# Mutating a nanobody against DndE

The target was the bacterial DNA sulfur modification protein DndE.

Target sequence: MAQKSKTDTFKPGDPFPIDTIRVSERAKQQLITLKRNTGIEHWNVLCRWALCVSLQEPSKPPIEGESALSSLEMHWKTFAGHEEDAYKAVLLARVIKDFGTVSPSLISTQFRLHLHRGISRLAGKKIRSIEDLVRVAVDA

Starting nanobody, numbered sequentially along the chain: EVQLVESGGGLVQPGRSLTLSCAASGFTVRKGIMGWYRQAPGKQRELVAAILLALTYYADSVKGRFTISRDNAKNSIYLQMNSLRPEDTALYYCAAKEYGERPLYWGQGTQVTVSS

In silico complex, binder last:
């Protein structure tokens, strides 16, 4: 068992544990507003910004129970696009920094928490353009 | 110690191109946001372009003419500046911030002068 035998629960070469990404109904509504205000046409781009904003915040994302999930979903590969390795690397680095270890469940949970926190942060910042997204990311 | 070293500035005629480079040490360019700022005489420093993973930003004044890129193997970012105008004359700075760790770091700047 990879969980498993001793302590290492996720190792290089293991299948990445995130396959499908779904957001809560609240997050979907926030993303709809962001899409309208920024002119960004694709959900994966907005979600990439949201993830990166949360990953730059020094604090751990708060632990929250699951909310009602929305119909907005995408595959991990659609989310990550051509920079899949970069998104994996920054997520893994952050999980290691915060917890000292990585496991498939920890990776999946932390991705969800970071994504939703990022969406919430962007929703709270009155984003009106792509320039505003960059400024939030620099300031975070 | 984080150091950002810009190079590639110079004197160039309008309509020509330049490539600026920013080599980082003590900082991994893949792990953060990096960007180019410029400051013309008598003006405030302004963000020209930024790169965050696969996401890029450009100021309206340079869209379509400037391209930012990152080379992880050389731990560097670049600014390709095409169709240069006298209004692009400025001291250009590289800036960087790591995810969740350090404040924004600045290079010393490299001068770009566009004149006939």
């Amino acid at each position: 068992m990879a969980q498993k035998s001793k302590t290492d629960t996720f190792k290089p070469g293991d299948p990445f544990p995130i396959d499908t990404i779904r957001v809560s109904e609240r997050a979907k509504q926030q993303l709809i507003t962001l899409k309208r205000n920024t002119g960004i046409e694709h959900w994966n781009v907005l979600c990439r910004w949201a993830l990166c904003v949360s990953l730059q915040e020094p604090s751990k994302p708060p632990i929250e129970g699951e909310s009602a999930l929305s119909s907005l979903e995408m595959h991990w590969k659609t989310f990550a696009g051509h920079e899949e390795d970069a998104y994996k690397a920054v997520l893994l680095a952050r999980v290691i920094k915060d917890f000292g270890t990585v496991s498939p469940s920890l990776i999946s949970t932390q991705f969800r928490l970071h994504l939703h926190r990022g969406i919430s942060r962007l929703a709270g910042k009155k984003i009106r353009s792509i320039e505003d997204l960059v400024r939030v990311a620099v300031d975070a | 110690e984080v150091q950002l070293v810009e190079s590639g500035g110079g004197l160039v005629q309008p309509g020509r191109s330049l490539t600026l480079s920013c080599a980082a040490s003590g900082f991994t360019v893949r792990k953060g946001i990096m960007g180019w700022y410029r400051q013309a005489p008598g003006k405030q420093r302004e963000l020209v372009a930024a790169i965050l993973l696969a996401l890029t930003y450009y100021a309206d004044s340079v869209k379509g003419r400037f391209t930012i890129s990152r080379d992880n193997a050389k731990n560097s970012i670049y600014l390709q500046m095409n169709s240069l105008r006298p209004e692009d004359t400025a001291l250009y700075y590289c800036a960087a911030k790591e995810y969740g760790e350090r404040p924004l770091y600045w290079g010393q700047g490299t001068q770009v002068t566009v004149s006939s």

All the structures and effects described here came from computer models, and none was measured in a laboratory.

Round 1. The nanobody's CDR2 loop received phenylalanine in place of Leu53 and histidine in place of Ala54. Predicted affinity was far lower than for the starting design. Leu53 had nestled among the target's Cys52, Ala86, Tyr87 and Val90, with Ala54 against target Glu83, but the mutant could not be placed reliably. Two rings may have been too bulky here, though neither was tested alone.

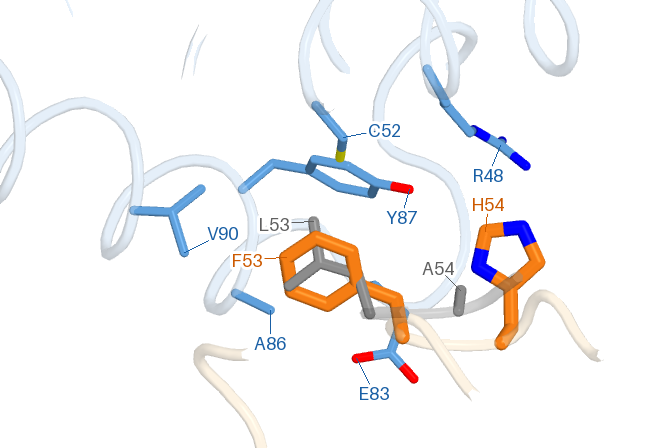
Phenylalanine in place of Leu53 and histidine in place of Ala54, with old side chains gray, new ones orange, and target residues including Cys52, Glu83 and Tyr87 blue. The close-ups each come from a single predicted structure, whose polar contacts are dashed; only those that persist from model to model count as bonds in the text.

Round 2. With isoleucine in place of Leu52 in CDR2 and phenylalanine in place of Tyr99 in CDR3, predicted affinity increased, making this the current lead. Ile52 kept leucine's contacts with target Trp49 and Cys52. Phe99 touched target Gln56 and Val90, as tyrosine had, and also reached the target's Cys52 and Leu55. Shedding the hydroxyl may have suited this largely nonpolar patch, but either mutation could explain the gain, which came despite binder Lys97 losing its hydrogen bonds to the target backbone.

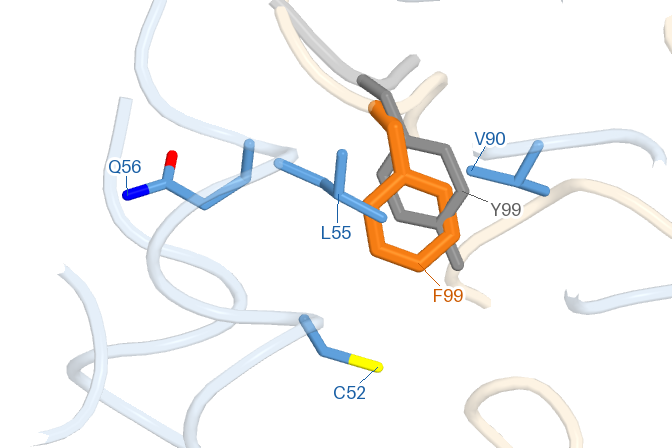
Phenylalanine in place of Tyr99, beside target Cys52, Leu55, Gln56 and Val90.

Round 3. Tyrosine in place of Leu55 in CDR2 was expected to give a weaker binder than the current lead. Leucine had rested on target Arg48 and Trp49. Tyrosine kept both, reached target Val45 and hydrogen-bonded to Arg48. However, binder Ile52 lost touch with target Cys52, and binder Lys31 and Leu53 with target Val90, suggesting that the ring fitted at its neighbours' expense.

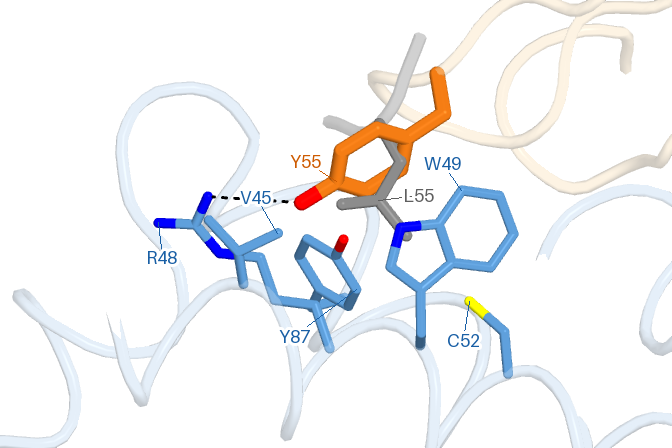
Tyrosine in place of binder Leu55, beside target Val45, Arg48 and Trp49.

Round 4. Proline went in place of Ala54 in CDR2, and predicted affinity decreased. Both residues touched target Glu83 and Tyr87, but binder Lys31 came away from target Val90, and binder Lys97 from target Val138. Proline restricts the backbone, which may have altered how the nanobody sat.

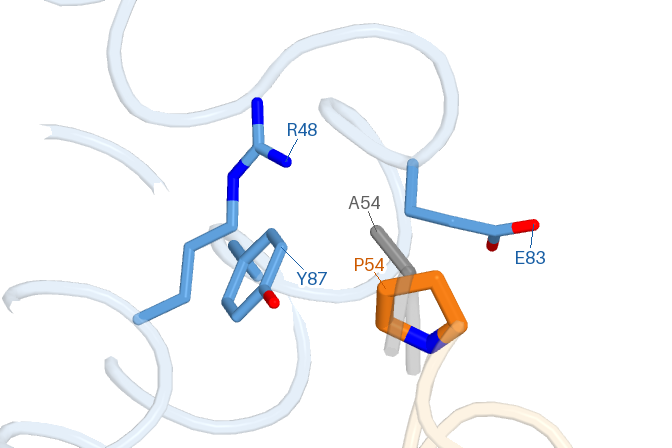
Proline in place of Ala54, near target Arg48, Glu83 and Tyr87.

Round 5. This round combined asparagine in place of Leu53 and phenylalanine in place of Tyr57 in CDR2 with leucine in place of Phe99 and glycine in place of Arg102 in CDR3. Predicted affinity decreased sharply. No dependable complex emerged, and the cause could not be isolated. One plausible contributor was putting a polar amide where Leu53 had covered the target's hydrophobic patch around Tyr87 and Val90.

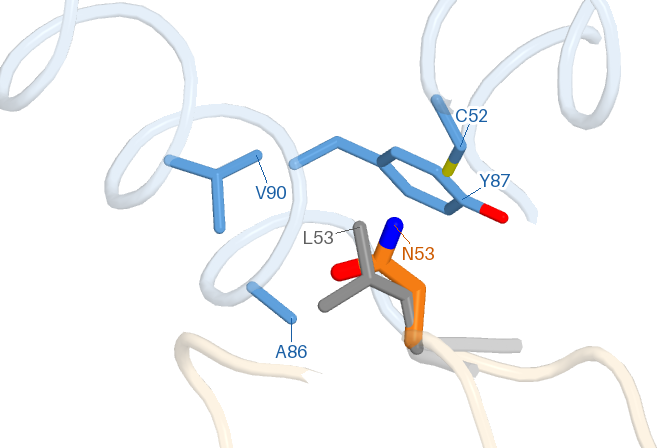
Asparagine in place of Leu53, with target Cys52, Ala86, Tyr87 and Val90.

Round 6. A design with isoleucine in place of Tyr57 and leucine in place of Phe99 was expected to be a much weaker binder. Tyr57 had lain against target Ile130, Glu131 and Val134, while Phe99 had spanned the helices carrying target Gln56 and Val90. The new contacts were too uncertain to read. Both replacements were hydrophobic, so the size or flat shape of at least one ring probably mattered.

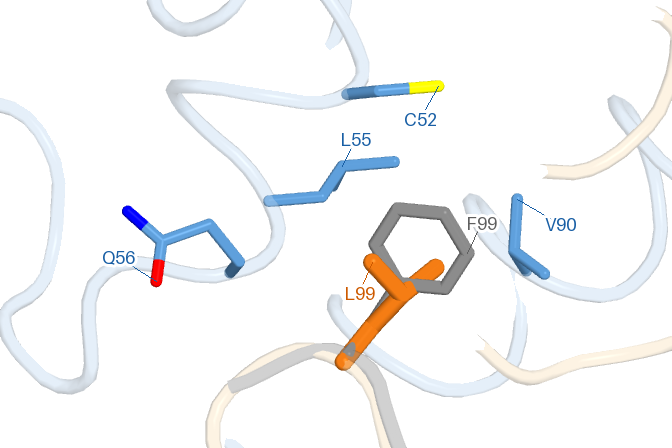
Leucine in place of Phe99, with target Cys52, Leu55, Gln56 and Val90.

Round 7. With lysine in place of Arg30 in CDR1 and histidine in place of Phe99, predicted affinity was far lower. Arg30 had touched target Ala86, and the mutant had no convincing bound position. Since lysine preserved the positive charge, suspicion fell more on the smaller, more polar ring at 99, although the two effects were not separated.

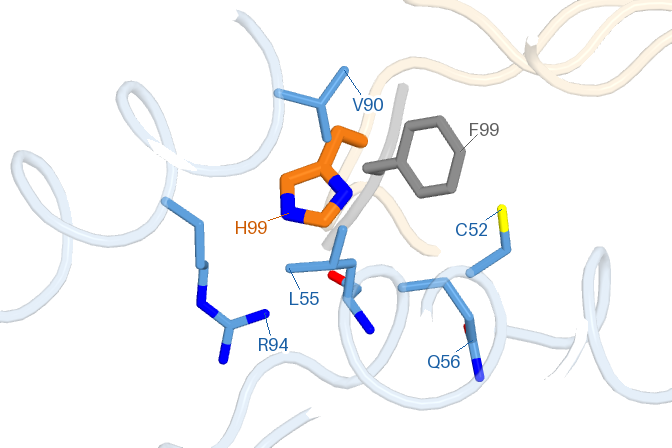
Histidine in place of Phe99, overlaid on the current lead's pose near target Cys52, Leu55, Gln56, Val90 and Arg94.

Round 8. The binder took methionine in place of Ile52, arginine in place of Leu55, glutamate in place of Lys97 and serine in place of Phe99. Its predicted affinity decreased greatly. Without a trustworthy structure, the explanation rested on the old contacts. Arginine would have brought positive charge near target Arg48, and serine could hardly have covered the surface under Phe99, but any of the four mutations might have contributed.

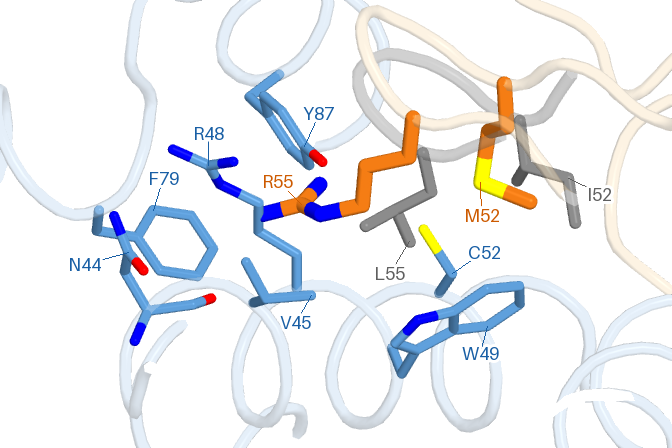
Arginine in place of binder Leu55 and methionine in place of Ile52, overlaid on the current lead's pose near target Arg48, Trp49 and Cys52.

Round 9. Isoleucine in place of Arg30 and valine in place of Ile52 left predicted affinity about the same, and neither was kept. Ile30 still touched target Ala86, and Val52 still met target Trp49 and Cys52, while contacts elsewhere came and went. Both positions seemed to allow some variation, unless opposing effects had cancelled.

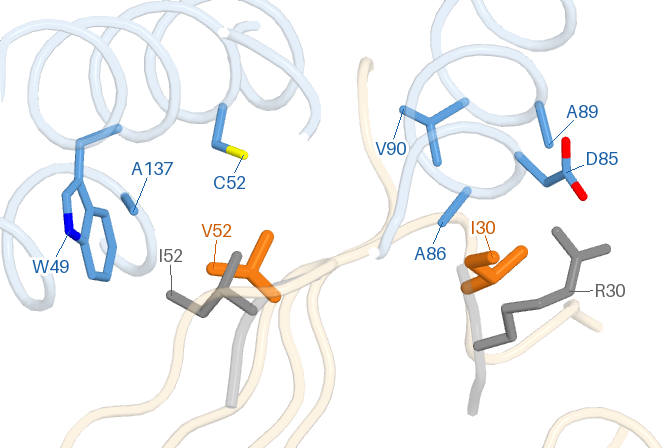
Valine in place of Ile52 and isoleucine in place of Arg30, near target Trp49, Cys52 and Ala86.

Round 10. Predicted affinity was higher with arginine in place of Leu104 in CDR3, and this design became the current lead. Leucine had made no consistent contact, whereas arginine formed a salt bridge with target Asp139 and a hydrogen bond to the backbone of target Val138. Its length and charge appeared to suit this acidic spot near the target's C-terminus, outweighing losses that included binder Leu53's contacts with target Cys52 and Val90.

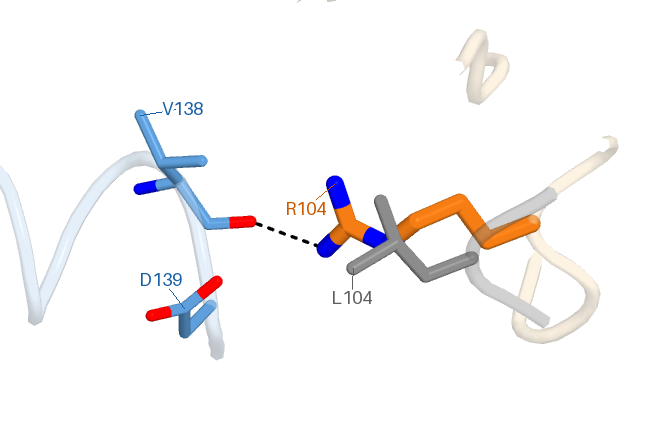
Arginine in place of Leu104, beside target Val138 and Asp139.

Round 11. Valine in place of Thr56 in CDR2 made essentially no difference to predicted affinity, so the current lead stayed. Threonine had only grazed target Trp49, and the similarly sized valine found no lasting partner. This side chain probably contributed little to the interface.

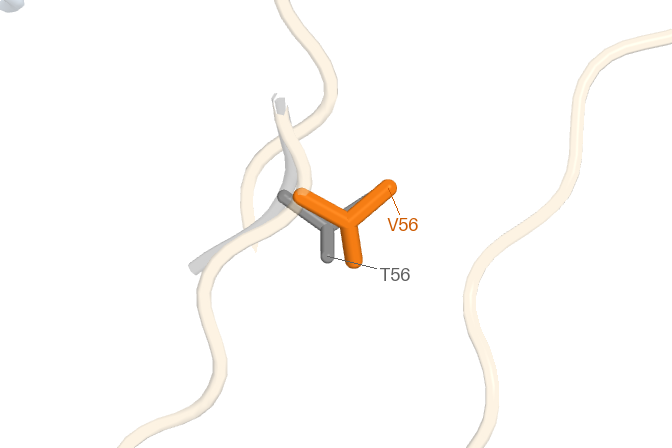
Valine in place of Thr56, with no target residue near enough to draw.

Round 12. With glutamine in place of Lys31 in CDR1, the nanobody was expected to be a much stronger binder and took over as the current lead. Both side chains lay against target Ala89 and Val90. Elsewhere, binder Leu53 regained target Val90, while binder Ile52 lost target Val138. A neutral amide may have been easier than a charged amine to hold against this nonpolar stretch of helix, though the contacts alone did not explain so large a gain.

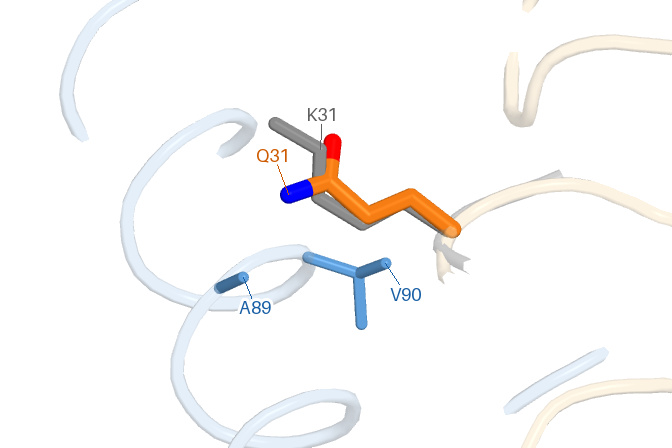
Glutamine in place of Lys31, beside target Ala89 and Val90.

Round 13. Serine went in place of Thr28 in CDR1, and predicted affinity was far lower. Neither residue consistently touched the target, so the contacts offered no explanation.

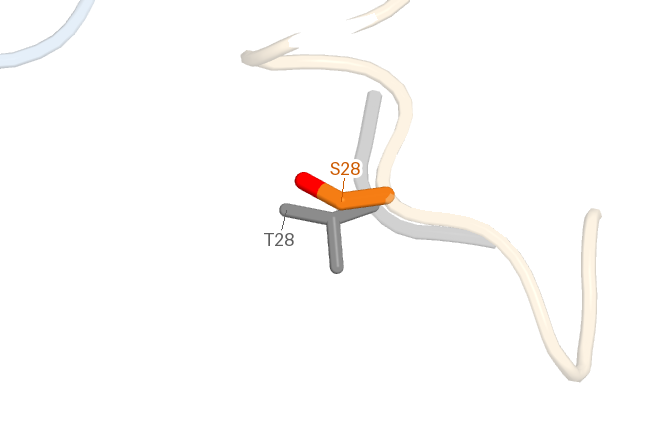
Serine in place of Thr28, with no target residue close enough to show.

Round 14. With serine in place of Ile33 in CDR1, predicted affinity decreased steeply. Isoleucine had leaned on target Gln56, and serine hydrogen-bonded to it instead. Meanwhile, binder Gln31 lost target Ala89, binder Ala54 lost target Arg48, and binder Ile52 traded target Trp49 for Val138. In this setting, the new bond apparently could not make up for the disturbed packing.

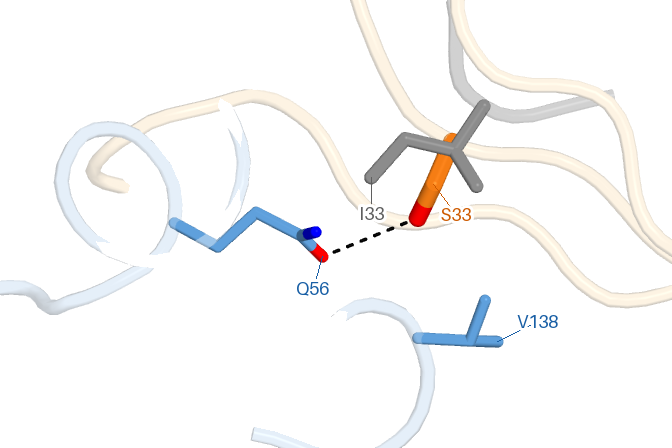
Serine in place of Ile33, near target Gln56 and Val138.

Round 15. CDR1 received leucine in place of Arg30 and serine in place of Ile33, while CDR2 received glycine in place of Ala54 and aspartate in place of Tyr58. Predicted affinity increased, and all four were kept. Leu30 preserved the contact with target Ala86, and position 58 stayed off the interface. Ser33 again bonded to target Gln56, but now also touched target Val138 and hydrogen-bonded to its backbone. Gly54 only brushed target Glu83 and Tyr87, where alanine had sat more snugly, and binder Arg70 lost its salt bridge to Glu83. The accompanying mutations may have let serine settle differently than in round 14, but none could be credited individually.

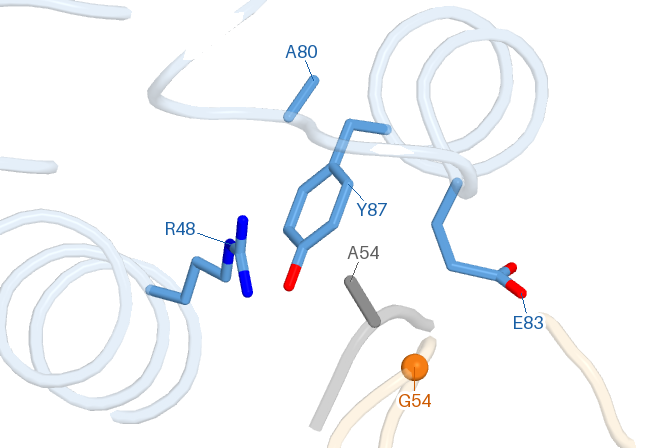
Glycine in place of Ala54, near target Arg48, Ala80, Glu83 and Tyr87.

The round 15 design was the best overall, carrying the mutations from rounds 2, 10, 12 and 15. Its interface was modelled with confidence, and its predicted affinity was far higher than the starting nanobody's.

Final sequence: EVQLVESGGGLVQPGRSLTLSCAASGFTVLQGSMGWYRQAPGKQRELVAAIILGLTYDADSVKGRFTISRDNAKNSIYLQMNSLRPEDTALYYCAAKEFGERPRYWGQGTQVTVSS

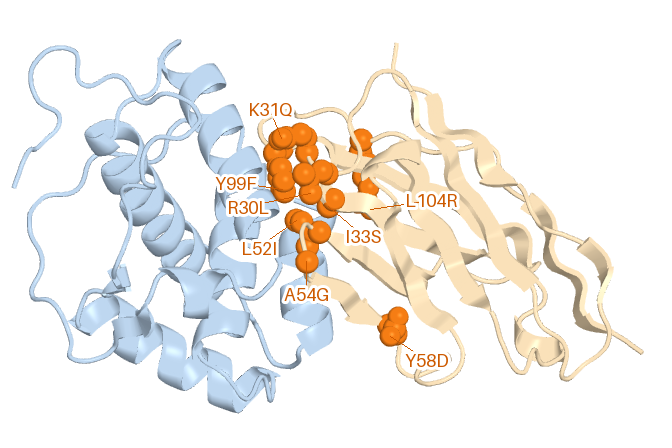
The final complex, with the target pale blue, the binder pale orange and side chains that differ from the start as orange spheres.

Against DndE, the predictions favored a hydrophobic core. Binder Ile52, Leu53 and Leu55 supplied aliphatic side chains for the surface around target Trp49, Cys52 and Tyr87. Aromatic rings flanked them, with binder Phe99 on target Leu55, Gln56 and Val90, and binder Tyr57 on target Glu131 and Val134.

Around that core, the clearest preferences were for neutral glutamine at binder position 31, against target Val90, and positively charged arginine at 104, against target Asp139. The final model also paired binder Glu101 with target Lys97 and hydrogen-bonded binder Tyr37 to target Asp139. Serine at binder position 33 linked target Gln56 and Val138, but was favored only alongside other mutations.

The predictions argued against tyrosine at binder position 55, proline at 54, serine at 28 and serine alone at 33. Every design that replaced Leu53, Tyr57 or Phe99 also had much lower predicted affinity, so keeping them looked prudent, although none of those replacements was tested by itself.